# Changing a minibinder against the copper chaperone PCu(A)C

Our target is the copper chaperone PCu(A)C from Falsirhodobacter.

Here is the target sequence: MFRTILTAAALLLAAPAFAHDGPHAMVEVAHGFARATLPGAPVGGAYLDLINRSDSDDRLTSVESAAAGRVDLHRMEMSGDTMRMAPMRDGLPLPAGETVSLSPSGMHLMLQDLAAPLREGETLTLELHFEHAAPVTVDLPILAPNADEAPMHHMH

And here is the starting binder: SNVDISGWSEEDQREYRRLQRDLRRSIRRFFFVLRRYREARRRAERGEPQEFAEEYGLTSDEVLMMLIFMLYRLLGYIIANIEQMERMERANA

In silico complex, binder last:
Amino acid sequence: MFRTILTAAALLLAAPAFAHDGPHAMVEVAHGFARATLPGAPVGGAYLDLINRSDSDDRLTSVESAAAGRVDLHRMEMSGDTMRMAPMRDGLPLPAGETVSLSPSGMHLMLQDLAAPLREGETLTLELHFEHAAPVTVDLPILAPNADEAPMHHMH
Amino acid sequence: SNVDISGWSEEDQREYRRLQRDLRRSIRRFFFVLRRYREARRRAERGEPQEFAEEYGLTSDEVLMMLIFMLYRLLGYIIANIEQMERMERANA
Repeated sequence: MFRTILTAAALLLAAPAFAHDGPHAMVEVAHGFARATLPGAPVGGAYLDLINRSDSDDRLTSVESAAAGRVDLHRMEMSGDTMRMAPMRDGLPLPAGETVSLSPSGMHLMLQDLAAPLREGETLTLELHFEHAAPVTVDLPILAPNADEAPMHHMH
Repeated sequence: SNVDISGWSEEDQREYRRLQRDLRRSIRRFFFVLRRYREARRRAERGEPQEFAEEYGLTSDEVLMMLIFMLYRLLGYIIANIEQMERMERANA
């Protein structure tokens, strides 16, 4: 009985890493950035990908930053003569195994009551809270006001 | 812009044309949002309901702040594109 349990555990540990998607309810942040603000801007924007690595659904429930009085999640889209603005008061669903993107053209984080301008070349720290996963703290590069994506790793 | 870029590298020509397209689109979007902001501002001053508030569950102040956010974002984008185009013009002069 004892030896049989160890043999079964050894076989499970020998499984390929790509087949081990345990129920860790882990969310990763990728490709994150903020855009620099103009002087006197009362608000700023942040963007990122949320990757639910678990096999269970989760939800981004809140975001906090020392740089802002509050951080809101909004959908804001424009197409021709139409504009859609919607708050995400119930948070952002993160389906199991999926990536959800916050981008300048869609859903984004709106930083309100900025403590100081977001300056290109500095970093923005966010603390993300989830329904199930442990909180995640990330440092986002602050890029040019026209940046569309985070930079790839750069070597000198 | 009357700048002749035909002598630039292929990569620089592609980037400059991209900046031009994005600039033109962003200017159109800026004036579209500006018109909506001025209307929303006028409604707020008159105590009238906002166009978006009922459909999306927004307060008047929330509508104004979201439009202000979009205006600042578009303006920053426009200025950055102009500055980048100017840097490319100097680098290729």

Every structure and outcome we discuss is computed rather than measured, so each verdict on binding is a prediction from a modelled interface.

## Gly76Ala and Ile79Phe

We begin in the binder's second helix, where Gly76 becomes alanine and Ile79 becomes phenylalanine. The starting design cannot be placed reliably on the target, so we cannot say what either old residue touches.

This mutant ranks higher and becomes the running best. Ala76 now rests against the target's Leu38 and Pro145, and Phe79 also meets Leu38. Alanine may steady the helix while the ring covers a hydrophobic loop residue, but we cannot divide the credit.

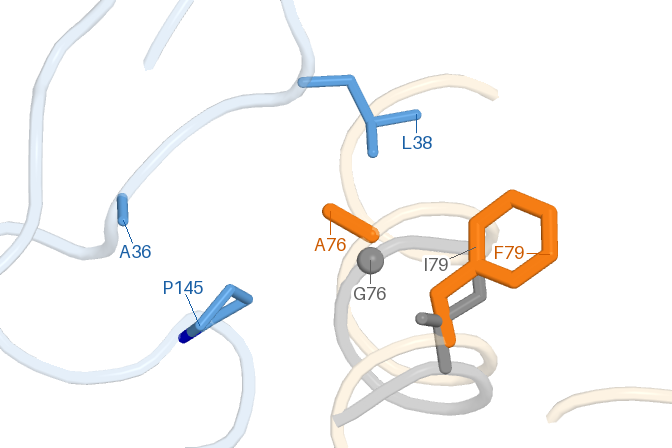
Gly76Ala and Ile79Phe, with old side chains in gray, new ones in orange, and the target's Ala36, Leu38 and Pro145 in blue. Dashes in these pictures mark polar contacts in a single prediction; the discussion ignores those that don't recur across predictions.

## Phe69His and Tyr77Phe

On the same helix, Phe69 becomes histidine and Tyr77 becomes phenylalanine. Phe69 lies across the target's strands, touching Val43, Gly44, Gly45, Met76, His108 and Met110, while Tyr77 leans on the target's Asn146.

The pair ranks far lower, and no dependable pose emerges. Histidine is smaller and more polar, so it plausibly suits that largely nonpolar patch poorly, although losing the tyrosine hydroxyl could also matter.

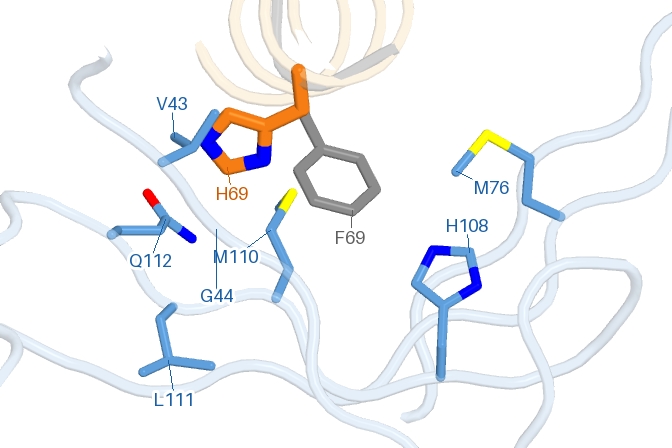
Phe69His, laid onto the earlier design's pose, near the target's Val43, Met76, His108 and Met110.

## Arg36Glu and Asn81Leu

Arg36, in the binder's first helix, touches the target's Met83 and changes to glutamate. Asn81, in the second, hydrogen-bonds to the target's Asn146 and changes to leucine.

The result ranks far lower than the running best, with no trustworthy placement to inspect. Leucine's side chain cannot keep the hydrogen bond, and glutamate may be repelled by the target's nearby Asp81. Either could be responsible.

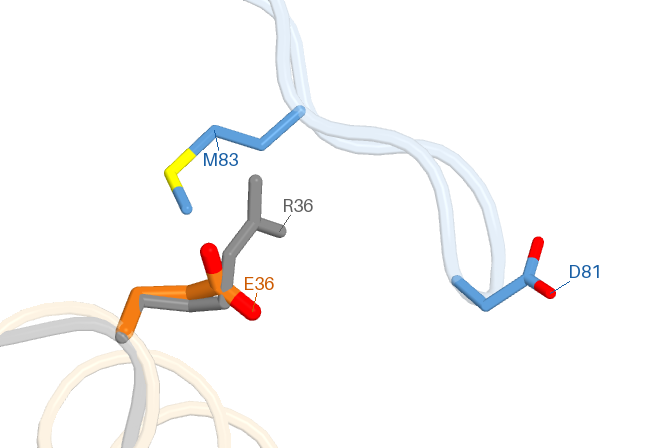
Arg36Glu, overlaid on the earlier pose, with the target's Asp81 and Met83.

## Tyr77Arg

Now take a single change: the binder's Tyr77, lying against the target's Asn146, becomes arginine.

This mutant ranks far lower, and its position on the target becomes uncertain. Charge is a reasonable suspect. The target's Arg35 is nearby, already close to the binder's Arg73, and another positive side chain would probably add to the repulsion.

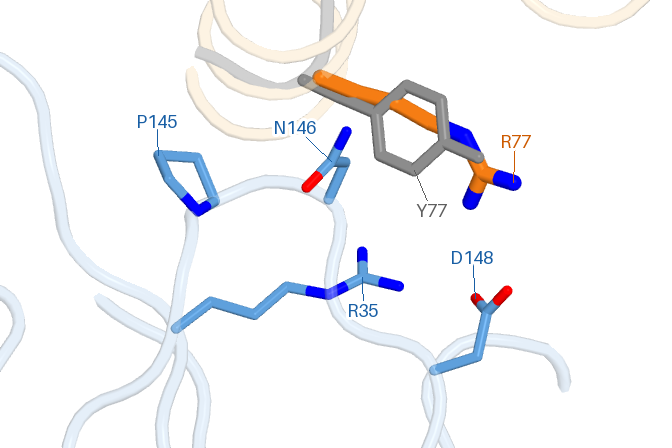
Tyr77Arg, laid onto the earlier pose, with the target's Arg35, Pro145, Asn146 and Asp148.

## Tyr56Phe and Phe69Asn

Tyr56, in the loop between the binder's helices, contacts the target's Met85 and Ala86. It becomes phenylalanine, while Phe69, over the target patch around Gly44 and Met110, becomes asparagine.

Together they rank far lower, and the model offers no reliable pose. A small amide would likely leave bare the surface that the ring covers, though we cannot separate that from the loop change.

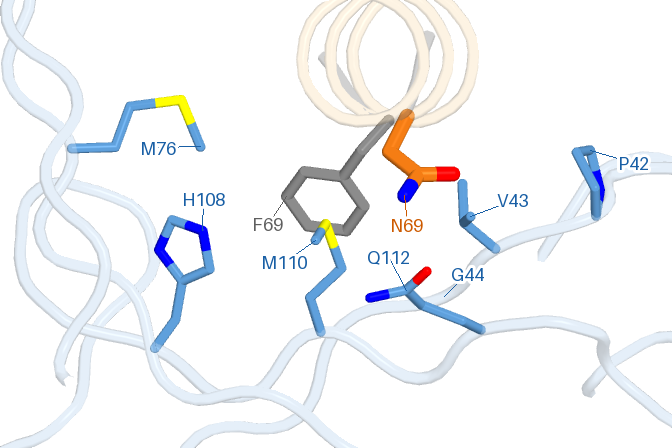
Phe69Asn, overlaid on the earlier pose, near the target's Val43, Gly44, His108 and Met110.

## Arg73Asp

The binder's Arg73, in the second helix, hydrogen-bonds to the backbone of the target's Pro104 and sits close to the target's Arg35. Here it becomes aspartate.

The mutant ranks far higher, and we carry it forward as the running best. Asp73 forms a salt bridge with Arg35, and elsewhere the binder's Leu58 gains contact with the target's Met85. Turning repulsion into attraction appears to be worth much more than the lost hydrogen bond.

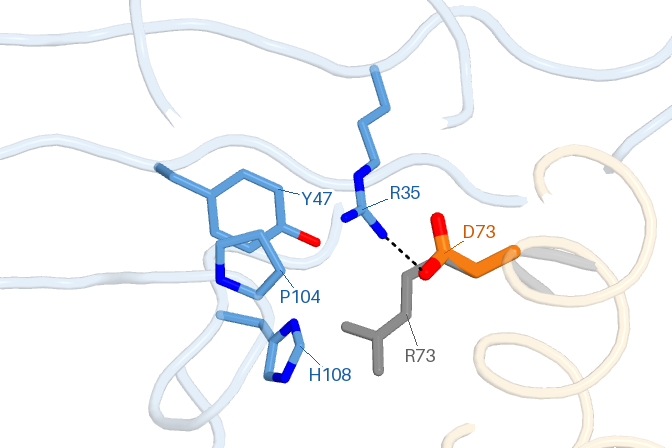
Arg73Asp with the target's Arg35, Tyr47, Pro104 and His108.

## Glu62Ile and Phe69Tyr

Glu62, early in the second helix, makes a salt bridge with the target's Arg89 and changes to isoleucine. Phe69, against the target's strands, gains a hydroxyl to become tyrosine.

This combination ranks far lower. Tyr69 keeps the ring's contacts and adds a hydrogen bond to the target's Tyr47, and the binder's Tyr56 gains a backbone hydrogen bond with Arg89. Ile62, however, has no lasting partner. The missing salt bridge or the cost of burying a hydroxyl may outweigh those gains, so new hydrogen bonds guarantee nothing.

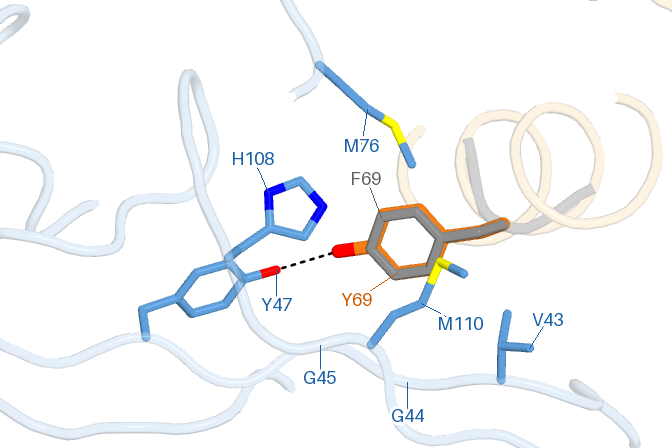
Phe69Tyr among the target's Val43, Tyr47, Met76, His108 and Met110.

## Phe52Trp and Phe69Arg

In the binder's loop, Phe52 touches the target's Met83 and Met85 and grows into tryptophan. Phe69, covering the target's Gly44, Gly45 and their neighbours, becomes arginine.

We get a far lower rank and no credible pose. Burying a charge on that patch is probably costly, and the bulkier tryptophan may contribute too.

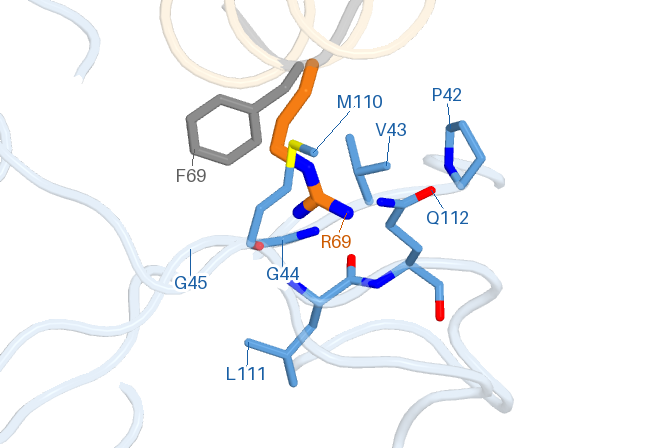
Phe69Arg, laid onto the earlier pose, near the target's Val43, Gly44, Gly45 and Met110.

## Glu62Phe and Gln84Leu

These changes sit toward opposite ends of the second helix. Phenylalanine replaces Glu62, the partner of the target's Arg89, and leucine replaces Gln84, which hydrogen-bonds to the target's Asn146.

The mutant ranks far lower and cannot be positioned with confidence. Neither new side chain can make the polar interaction it replaces, which may explain the drop, but their separate effects are unknown.

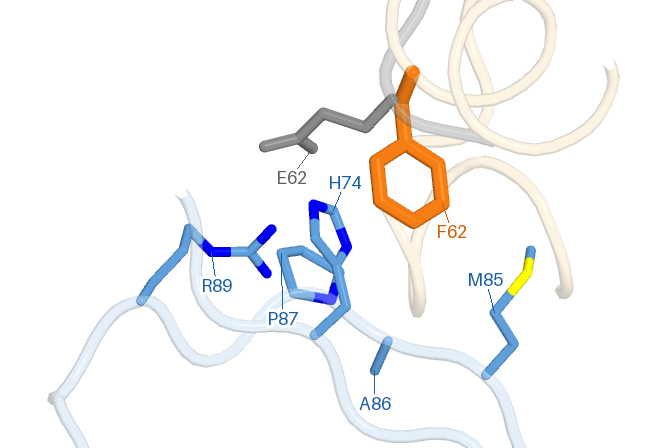
Glu62Phe with the target's His74, Met85, Pro87 and Arg89.

## Met66Phe

The binder's Met66, in the second helix, nestles against the target's His74, Met76 and Met85. What happens with phenylalanine there?

The rank is about the same, so we keep methionine. The ring reaches the same partners, suggesting that either hydrophobic shape fits. Elsewhere, the binder's Glu55 gains a salt bridge with the target's Arg84, while the binder's Val33 and Met70 lose touch with the target's Met78. These shifts may cancel.

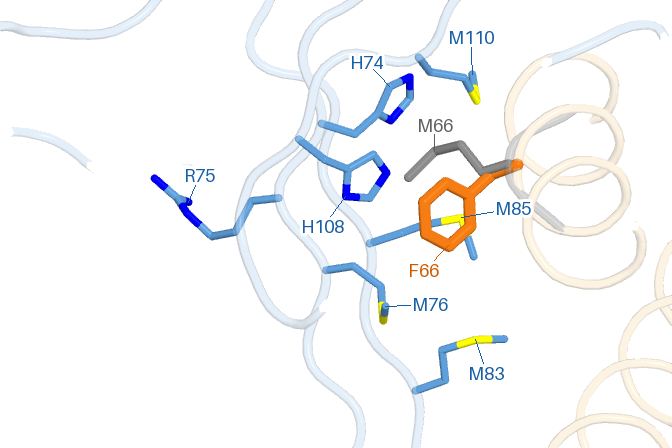
Met66Phe with the target's His74, Met76 and Met85.

## Leu67Phe

Next door, the binder's Leu67 contacts the target's Met83 and Met85, and it too becomes phenylalanine.

This ranks roughly level with the running best, which stays in place. Phe67 meets the same methionines, although the binder's Leu58 slips away from Met85. Methionine is flexible, so this surface can probably adjust to the larger side chain.

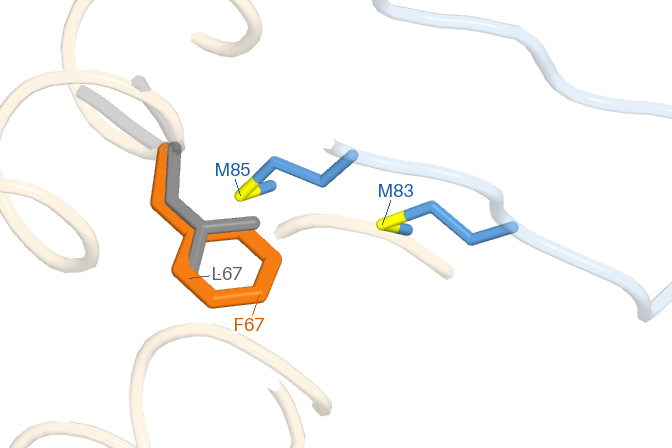
Leu67Phe beside the target's Met83 and Met85.

## Phe32Ala and Leu67Phe

Now that same Leu67Phe change comes with alanine in place of Phe32, a first-helix residue touching the target's Met78, Asp81, Thr82 and Met83.

The pair ranks far lower. Phe67 keeps its partners, but Ala32 makes no consistent contact. The binder's Val33 also leaves Met78, and its Leu58 again leaves Met85. Because Leu67Phe alone is about neutral, we can reasonably blame the loss of the Phe32 ring, whose reach a methyl group cannot match.

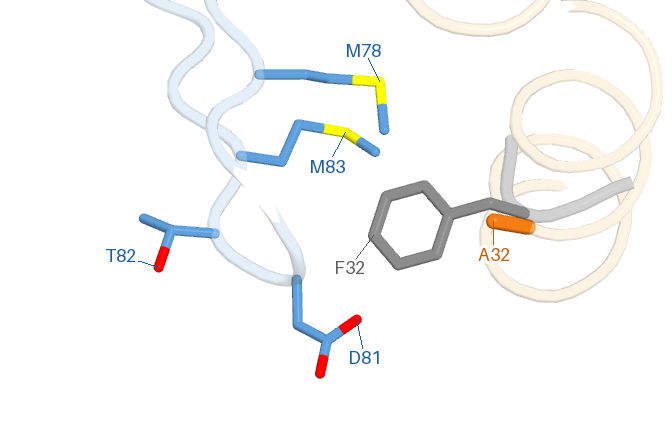
Phe32Ala with the target's Met78, Asp81, Thr82 and Met83.

## Ala53Asp and Tyr56Pro

Back in the binder's loop, Ala53, which has no regular target partner, becomes aspartate. Tyr56, now against the target's Ala86 and Pro87, becomes proline.

The mutant ranks higher and takes over as the running best. Neither new residue stays in contact with the target, though the binder's Val63 now reaches the target's Met85. The contacts do not really explain the gain; perhaps the loop adopts a more favorable shape.

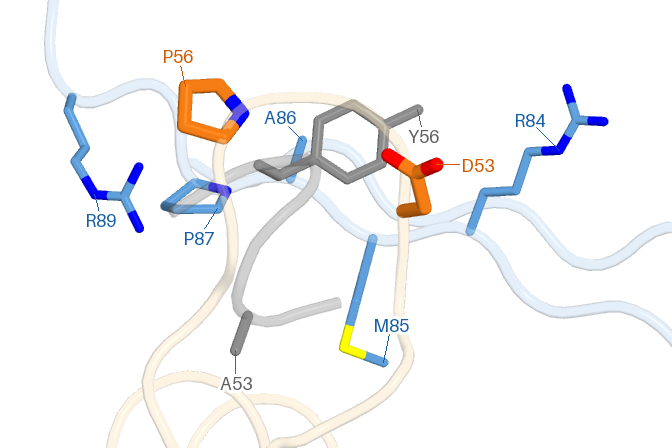
Tyr56Pro and Ala53Asp with the target's Arg84, Met85, Ala86, Pro87 and Arg89.

## Met70Phe

Met70, on the binder's second helix, lies against the target's Met76 and Met78 and changes to phenylalanine.

The rank hardly moves, and Met70 stays. Phe70 touches the same residues, so the ring seems to offer no advantage over a flexible hydrophobic chain.

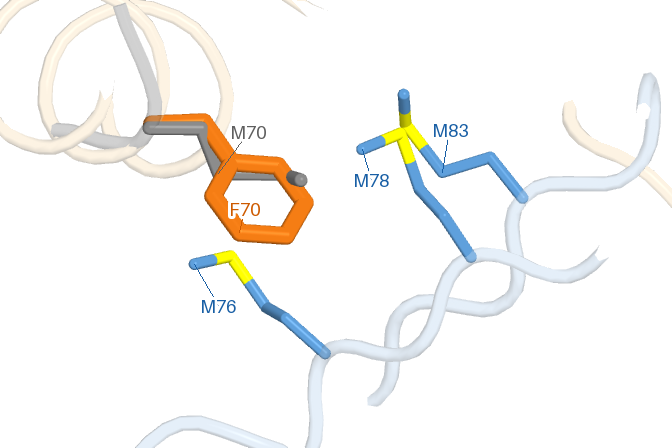
Met70Phe beside the target's Met76, Met78 and Met83.

## Tyr77Gln

The binder's Tyr77, which in the running best touches the target's Arg35 and Asn146, becomes glutamine.

This ranks about the same, so tyrosine remains. Gln77 contacts only Asn146. The binder's Glu55 gains a salt bridge to the target's Arg75 and a contact with Met85, while the binder's Tyr72 loses the target's Val43. The ring appears dispensable here, consistent with charge being arginine's problem, although arginine was tried before Asp73 arrived.

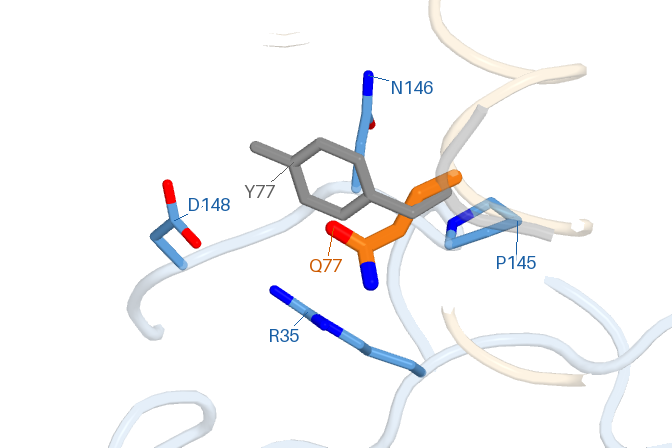
Tyr77Gln with the target's Arg35, Pro145, Asn146 and Asp148.

## Ala53Asp, Tyr56Pro, Arg73Asp, Gly76Ala and Ile79Phe together

The overall best design carries these five changes. It ranks far higher than the start, and its interface is predicted with confidence.

Here is its sequence: SNVDISGWSEEDQREYRRLQRDLRRSIRRFFFVLRRYREARRRAERGEPQEFDEEPGLTSDEVLMMLIFMLYDLLAYIFANIEQMERMERANA

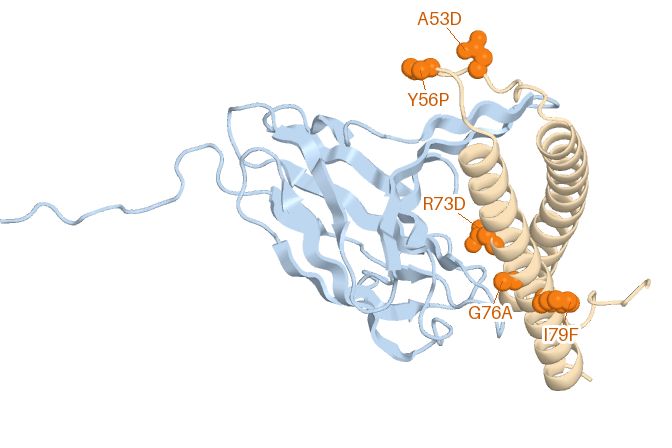
The whole final complex, with the target in pale blue, the binder in pale orange, and side chains that differ from the start as orange spheres.

So what does this target want? The predictions favor hydrophobic cover for its methionine-rich strands: binder Phe69 over target Gly44 and Gly45, and binder Phe32 against target Met78 and Met83. Binder positions 66, 67 and 70 add to that cover and each accept phenylalanine without gain, while binder Ala76 and Phe79 together suit the target's Leu38.

Around this core, the predictions favor complementary polar groups, most clearly binder Asp73 opposite target Arg35. They also support keeping binder Glu62 for target Arg89, and binder Asn81 and Gln84 for target Asn146. In the binder's loop, they prefer Asp53 and Pro56 as a pair.

They argue against positive charge at binder positions 73 and 77, shrinking Phe32, making position 69 more polar, and trading the polar contacts for hydrophobic side chains. Those last two cautions rest only on paired changes.